# Substitutions in a minibinder against the molybdopterin synthase sulfur carrier subunit

The starting design was a 68-residue minibinder that laid four strands against the molybdopterin synthase sulfur carrier subunit from Burkholderiales. All structures and outcomes here were predicted, and experiments might show otherwise.

Target sequence: MSGATIKVLYFARVAELVGKRTEDWPLAETVTGAQLLAALAARYPQLEPAERLKLAVNQTHVKVGASVRPGDEVAVFEPVTGG

Starting binder sequence: PKVTIWKQGGLTLELTSTDYDEIKREIEEQLKNRPYPEIHIDKNGNIDVILHESEDYEEYFLLARIER

Predicted starting complex, target first:
């Protein structure tokens, strides 16, 4: 095991669906935010479809296609629509 | 409570209280003039604060996490 991880923070309803507020996620090489979200939805099927999820990396910006690198802190949440 | 603050969207919350109920009041007061704040409180009282740019936009800003 390379020991490389990211810290995933599950926010709001996402934390309720996953059942945890944080998790160390193995990640040995850079992926896109989309790839990470797809992997999370594969592990936690209640998060499907992954396309509804948003992320922030290292306490900044939510970007479509953003890179996620080993050692990053990634927050995952979903948009609120109309209530 | 443990307080974590994010700096995004040109807004950073200024949470100075050590009392959980006062922290909730501080959050509400500082967001009352923003168009789409989300203040999510889970079953254990933990709070996640998110600021939306609009109901139709996909971009969102994390502001704070309060852990009891």
């Amino acid at each position: 095991m390379s020991g490389a991880t990211i810290k995933v923070l599950y926010f709001a309803r996402v934390a309720e669906l996953v059942g945890k507020r944080t998790e160390d996620w193995p990640l040995a090489e850079t992926v896109t935010g989309a790839q990470l979200l797809a992997a999370l939805a594969a592990r936690y099927p209640q998060l499907e479809p992954a396309e509804r999820l948003k992320l922030a990396v290292n306490q900044t910006h939510v970007k479509v296609g953003a890179s996620v690198r080993p050692g990053d802190e990634v927050a995952v949440f979903e948009p609120v629509t109309g209530g | 409570p443990k307080v974590t603050i994010w700096k995004q969207g040109g807004l950073t919350l200024e949470l100075t209280s050590t009392d959980y109920d006062e922290i909730k009041r501080e959050i509400e007061e500082q967001l009352k003039n923003r168009p789409y704040p989300e203040i999510h409180i889970d079953k254990n009282g933990n709070i996640d604060v998110i600021l939306h740019e609009s109901e139709d936009y996909e971009e969102y800003f994390l502001l704070a996490r309060i852990e009891r």

Binder Trp6, Asp48, Leu62 and Arg65 surrounded target Phe11, while binder Tyr60 and Leu62 covered target Phe77. On one flank, binder Asp42 and Asp48 formed salt bridges with target Arg21. On the other, binder Glu38 and His52 rested against target Val80, in the C-terminal loop.

1. Asp48His/Tyr60Asn came out behind the starting design in the prediction. Asp48 had bridged to target Arg21 and hydrogen-bonded to the backbone of target Ala12, while Tyr60 had lain against target Lys54, Phe77 and Pro79. The mutant could not be placed reliably, leaving each substitution's role unclear.

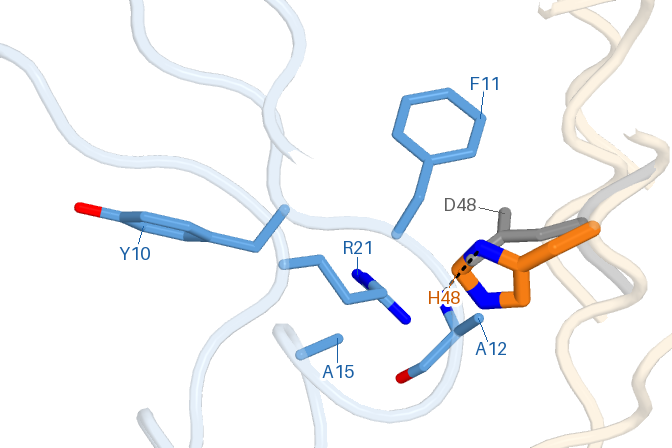
Asp48His near target Phe11, Ala12 and Arg21, with the old side chain gray, the new one orange and target residues blue. These views use one predicted model apiece and draw its polar contacts as dashes; the text goes by what most predictions agree on, which may be fewer bonds.

2. Glu38Arg/Tyr60Thr was strongly favored by the calculation and became the incumbent. Arg38 stayed against target Val80 and added a salt bridge to target Glu78, whereas Thr60 made no lasting contact. The binder shifted, and its Leu63 replaced Leu62 on target Phe11 and Phe77. The charge reversal plausibly helped, but it was not tested alone.

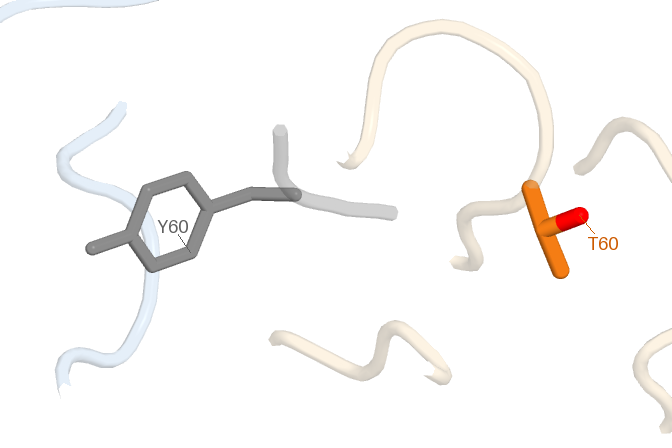
Tyr60Thr, with the old binder superimposed on the new pose.

3. The calculation disfavored Leu63Tyr. Tyrosine met target Phe11 and Phe77 as leucine had, but binder Arg38 lost its salt bridge. The larger ring apparently offered nothing in compensation.

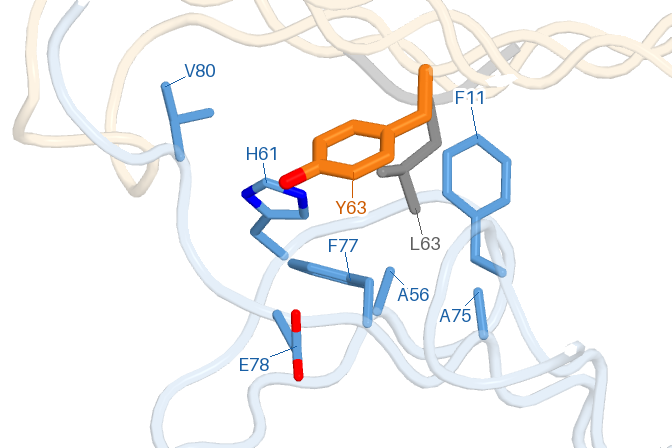
Leu63Tyr beside target Phe11 and Phe77.

4. Tyr57Val came out about level in the prediction and was not kept. This binder loop residue traded target Phe77 for Pro79 as the pose moved. New hydrogen bonds to target Gln59 and His61 may have offset lost salt bridges to target Glu78 and Arg21.

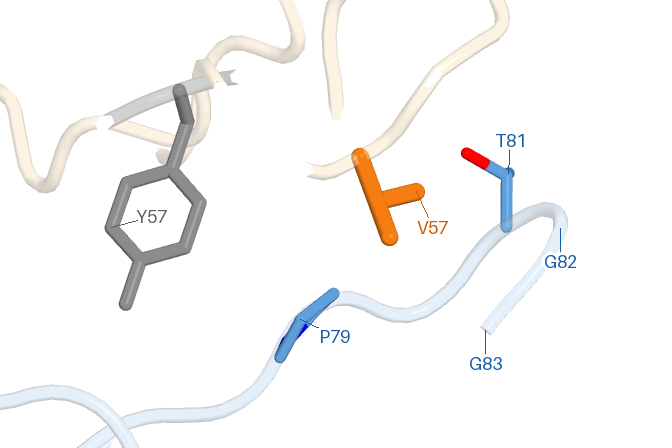
Tyr57Val near target Pro79 and Thr81, with the old binder superimposed on the new pose.

5. Pro37Ser/Tyr57Leu came out ahead and was carried forward. Binder position 37 only grazed target Val80 with either side chain. Leu57 kept the tyrosine's contact with target Phe77, added target Lys54, His61 and Pro79, and made a backbone hydrogen bond to that histidine. This broader fit may have outweighed the loss of binder Arg38's salt bridge, although neither substitution was isolated.

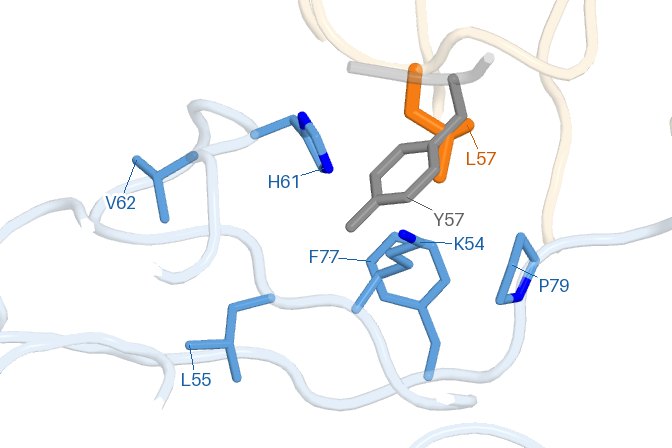
Tyr57Leu among target Lys54, His61, Phe77 and Pro79.

6. Asn46Leu/Asp48Phe fell far behind the incumbent. Both original residues had touched target Arg21, and the mutant had no dependable placement. Two hydrophobic side chains probably suited this charged patch poorly, and neither could hydrogen-bond to the backbone of target Ala12.

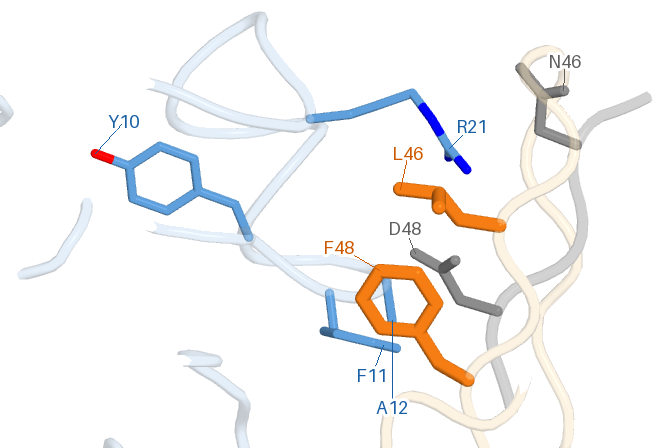
Asn46Leu/Asp48Phe superimposed on the earlier pose, near target Phe11, Ala12 and Arg21.

7. His52Gln/Leu57Pro finished far ahead in the prediction and became the incumbent. His52 had hydrogen-bonded to the backbone of target Val80; Gln52 kept that bond and added others to the backbone and side chain of target Thr81. A flexible amide that both donates and accepts seems well matched to such a loop. Pro57 retained only target Pro79, while binder Thr60 settled on target Phe77 and Pro79, and binder Glu58 paired with target Lys54. The gain belonged to the two substitutions jointly.

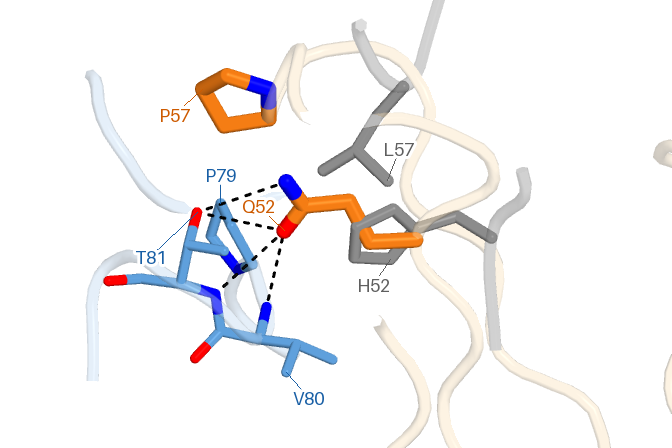
His52Gln/Leu57Pro near target Pro79, Val80 and Thr81, with the old binder superimposed on the new pose.

8. Gln52Asp/Leu62Thr was strongly disfavored. In a shifted pose, Asp52 exchanged the loop hydrogen bonds for a salt bridge to target Lys54. The incumbent's Leu62 had returned to target Phe11 and Phe77, but the smaller, polar Thr62 held neither. Either loss could have been responsible.

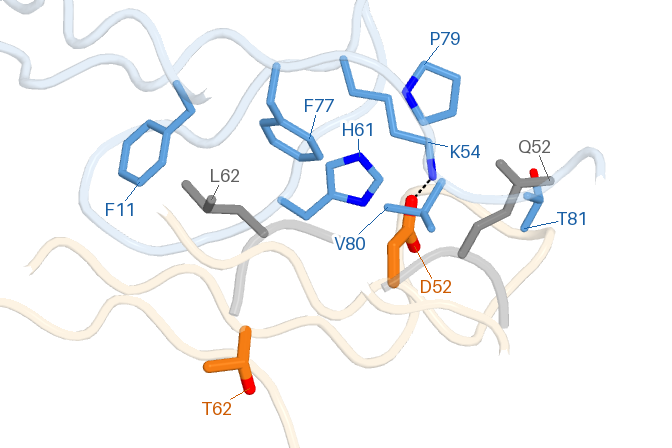
Gln52Asp/Leu62Thr with target Phe11, Lys54, Phe77 and Thr81.

9. The prediction put Gln8Gly/His40Glu far behind. Glycine gave up most of Gln8's contact with target His61. His40 had hydrogen-bonded to target Glu16, whereas Glu40 set a negative charge beside it, so repulsion may have compounded the lost packing.

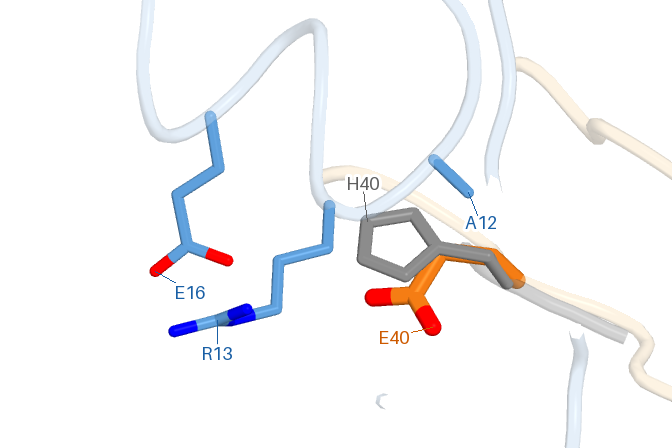
His40Glu near target Ala12, Arg13 and Glu16.

10. Asp48Ser/Gln52Thr trailed the incumbent by a wide margin. Ser48 preserved the aspartate's contacts with target Phe11 and Ala12, but Thr52 scarcely reached target Val80, and the binder moved. The missing glutamine hydrogen bonds offered a likely but unproven explanation.

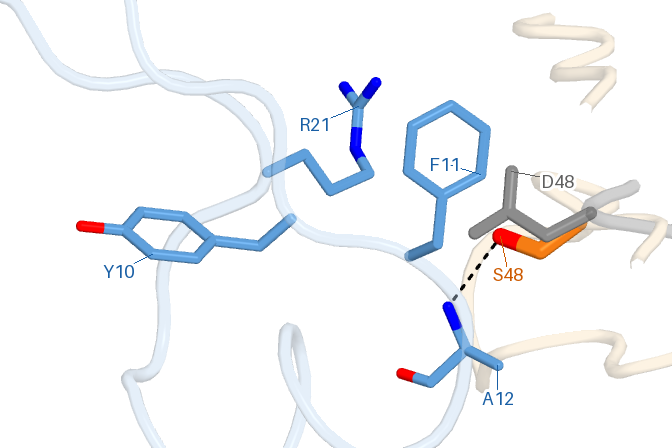
Asp48Ser beside target Phe11, Ala12 and Arg21.

11. His40Asp/Gln52Phe was heavily disfavored by the calculation. Asp40 replaced the hydrogen bond to target Glu16 with a nearby like charge. Phe52 lay against target Phe77, Pro79 and Val80 without the glutamine's hydrogen bonds, and binder Thr60 lost its hold on that patch.

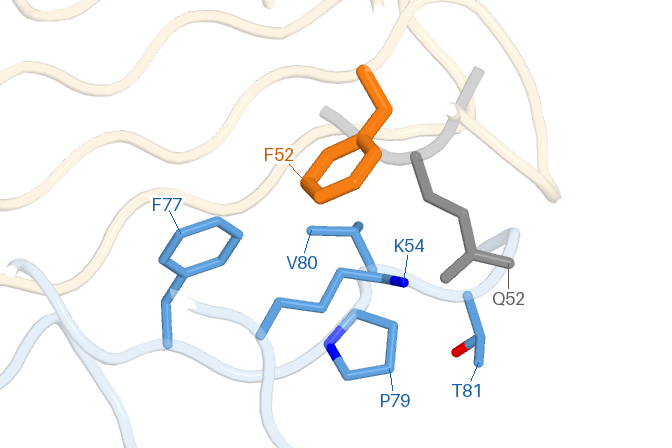
Gln52Phe near target Phe77, Pro79 and Val80.

12. Ile50Asn came out far behind. Isoleucine had rested on target Val80, while asparagine touched target Phe11 instead. Polar contacts were gained elsewhere, which suggests that the hydrophobic pairing with the valine mattered more.

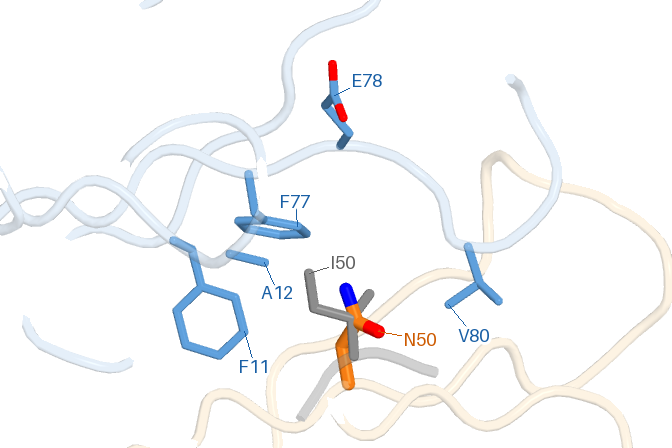
Ile50Asn with target Phe11, Phe77 and Val80.

13. His40Asp alone was favored by the calculation and was retained. Asp40 stayed on target Ala12 and lost the hydrogen bond to target Glu16, this time without a close approach of like charges. Binder Trp6 gained target Ala75, and binder Gln8 hydrogen-bonded to target His61, so the benefit may have been indirect. The result pointed to Gln52Phe as the main liability in mutant 11.

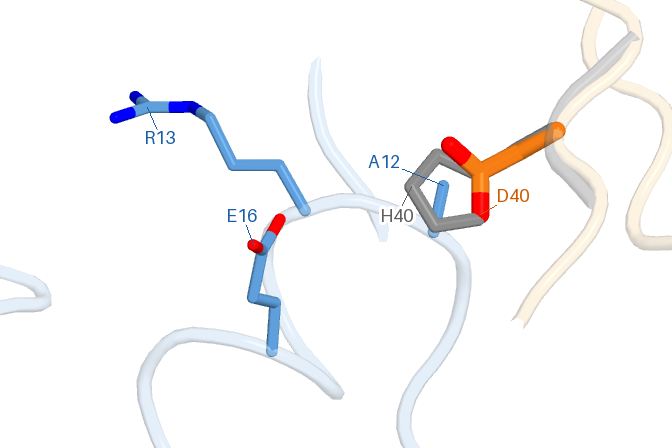
His40Asp near target Ala12, Arg13 and Glu16.

14. With Gln52Ser, the design dropped far behind in the prediction. Serine kept none of the glutamine's contacts with target Val80 and Thr81. It can form hydrogen bonds, but was presumably too short to reach the loop.

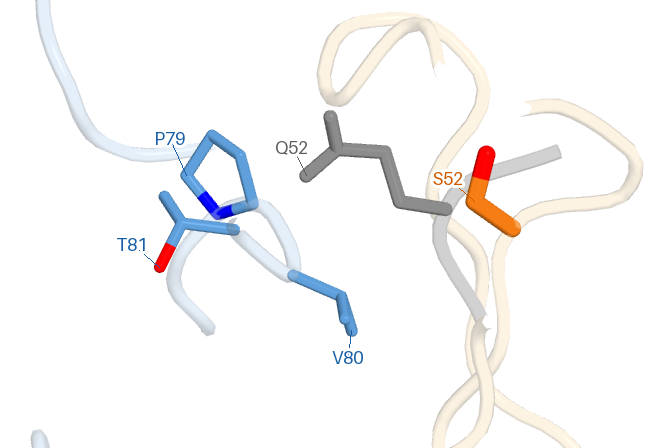
Gln52Ser near target Pro79, Val80 and Thr81.

15. The calculation strongly disfavored Leu62Tyr. Leucine had sat against target Phe11 and Phe77, with a backbone hydrogen bond to target His61. Tyrosine found no stable partner, the pose changed, and binder Gln52 lost its bonds to target Thr81. The ring may have been too bulky for the site.

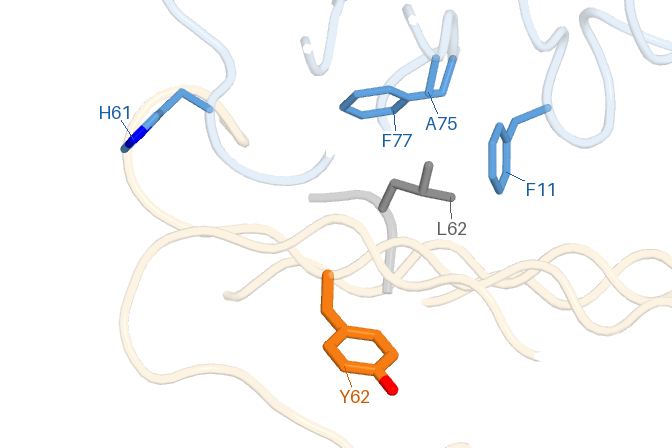
Leu62Tyr with target Phe11, His61 and Phe77.

16. Asp40Glu/Asn46Asp ended far behind the incumbent. Asp46 gained a salt bridge to target Arg21, but binder Glu67 lost its own. As in mutant 9, Glu40 brought its charge close to target Glu16, a possible cost of the longer side chain. Several new salt bridges did not rescue the pair.

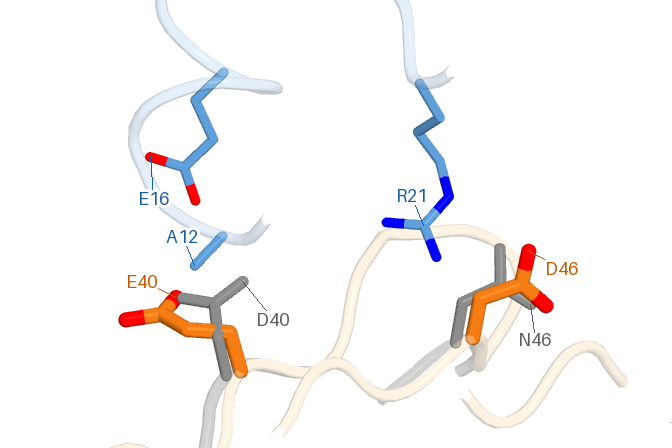
Asp40Glu/Asn46Asp near target Ala12, Glu16 and Arg21.

17. Thr60Glu/Glu67Val was also strongly disfavored. Thr60 had touched target Phe77 and Pro79, and Glu67 had paired with target Arg21; neither replacement held a contact in the altered pose. Adding charge at a nonpolar patch and removing it beside an arginine could both have hurt.

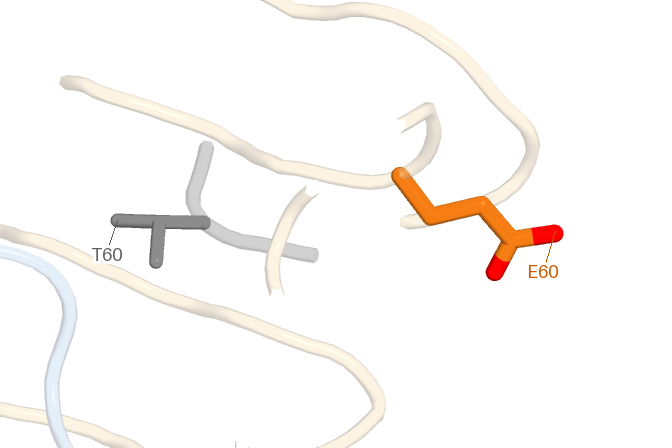
Thr60Glu, with the old binder superimposed on the new pose.

18. Leu62Phe came out far behind in the prediction. Like tyrosine, phenylalanine lost the leucine's contacts with target Phe11, His61 and Phe77 as the binder shifted. This implicated the ring's size or shape more than the tyrosine hydroxyl.

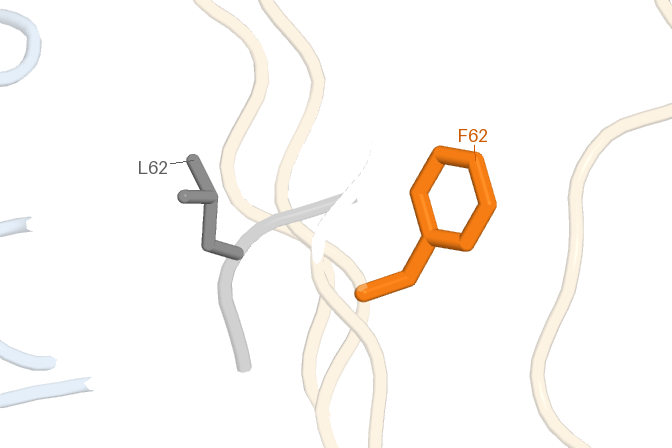
Leu62Phe, with the old binder superimposed on the new pose.

The best design was mutant 13, which carried Pro37Ser/Glu38Arg/His40Asp/His52Gln/Tyr57Pro/Tyr60Thr. It came out far ahead of the starting design, with a confidently predicted interface.

Final binder sequence: PKVTIWKQGGLTLELTSTDYDEIKREIEEQLKNRPYSRIDIDKNGNIDVILQESEDPEETFLLARIER

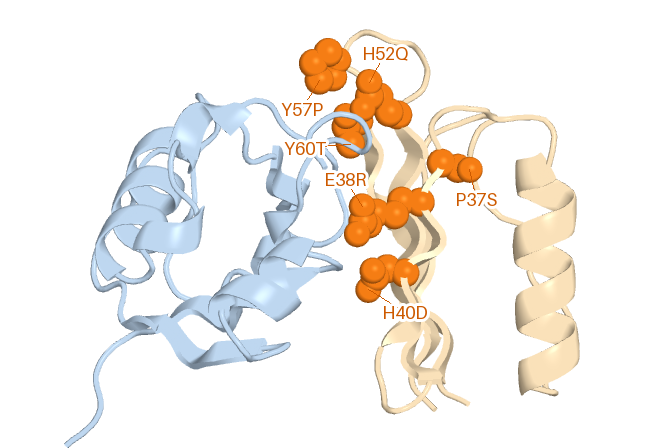
The final complex, with the target pale blue, the binder pale orange and side chains that differ from the start shown as orange spheres.

Against this target, the predictions favor aliphatic side chains on the hydrophobic surface: binder Leu62 on target Phe11 and Phe77, and binder Ile50 on target Val80. They also favor glutamine at binder position 52, long enough to hydrogen-bond to target Val80 and Thr81. Single substitutions supported these three choices, as well as aspartate over histidine at position 40. Binder Arg38, Pro57 and Thr60 arrived in favored pairs, so their individual value is less certain. Binder Trp6, Asp48 and Arg65 completed the cover of target Phe11, while binder Asp42 and Glu67 supplied negative charge to target Arg21.

The predictions disfavor aromatic rings at binder position 62, tyrosine at 63, asparagine at 50, and short or aromatic residues at 52. Paired substitutions also argue, less firmly, against bulky residues at 48 and against a glutamate at 40 that reaches toward target Glu16.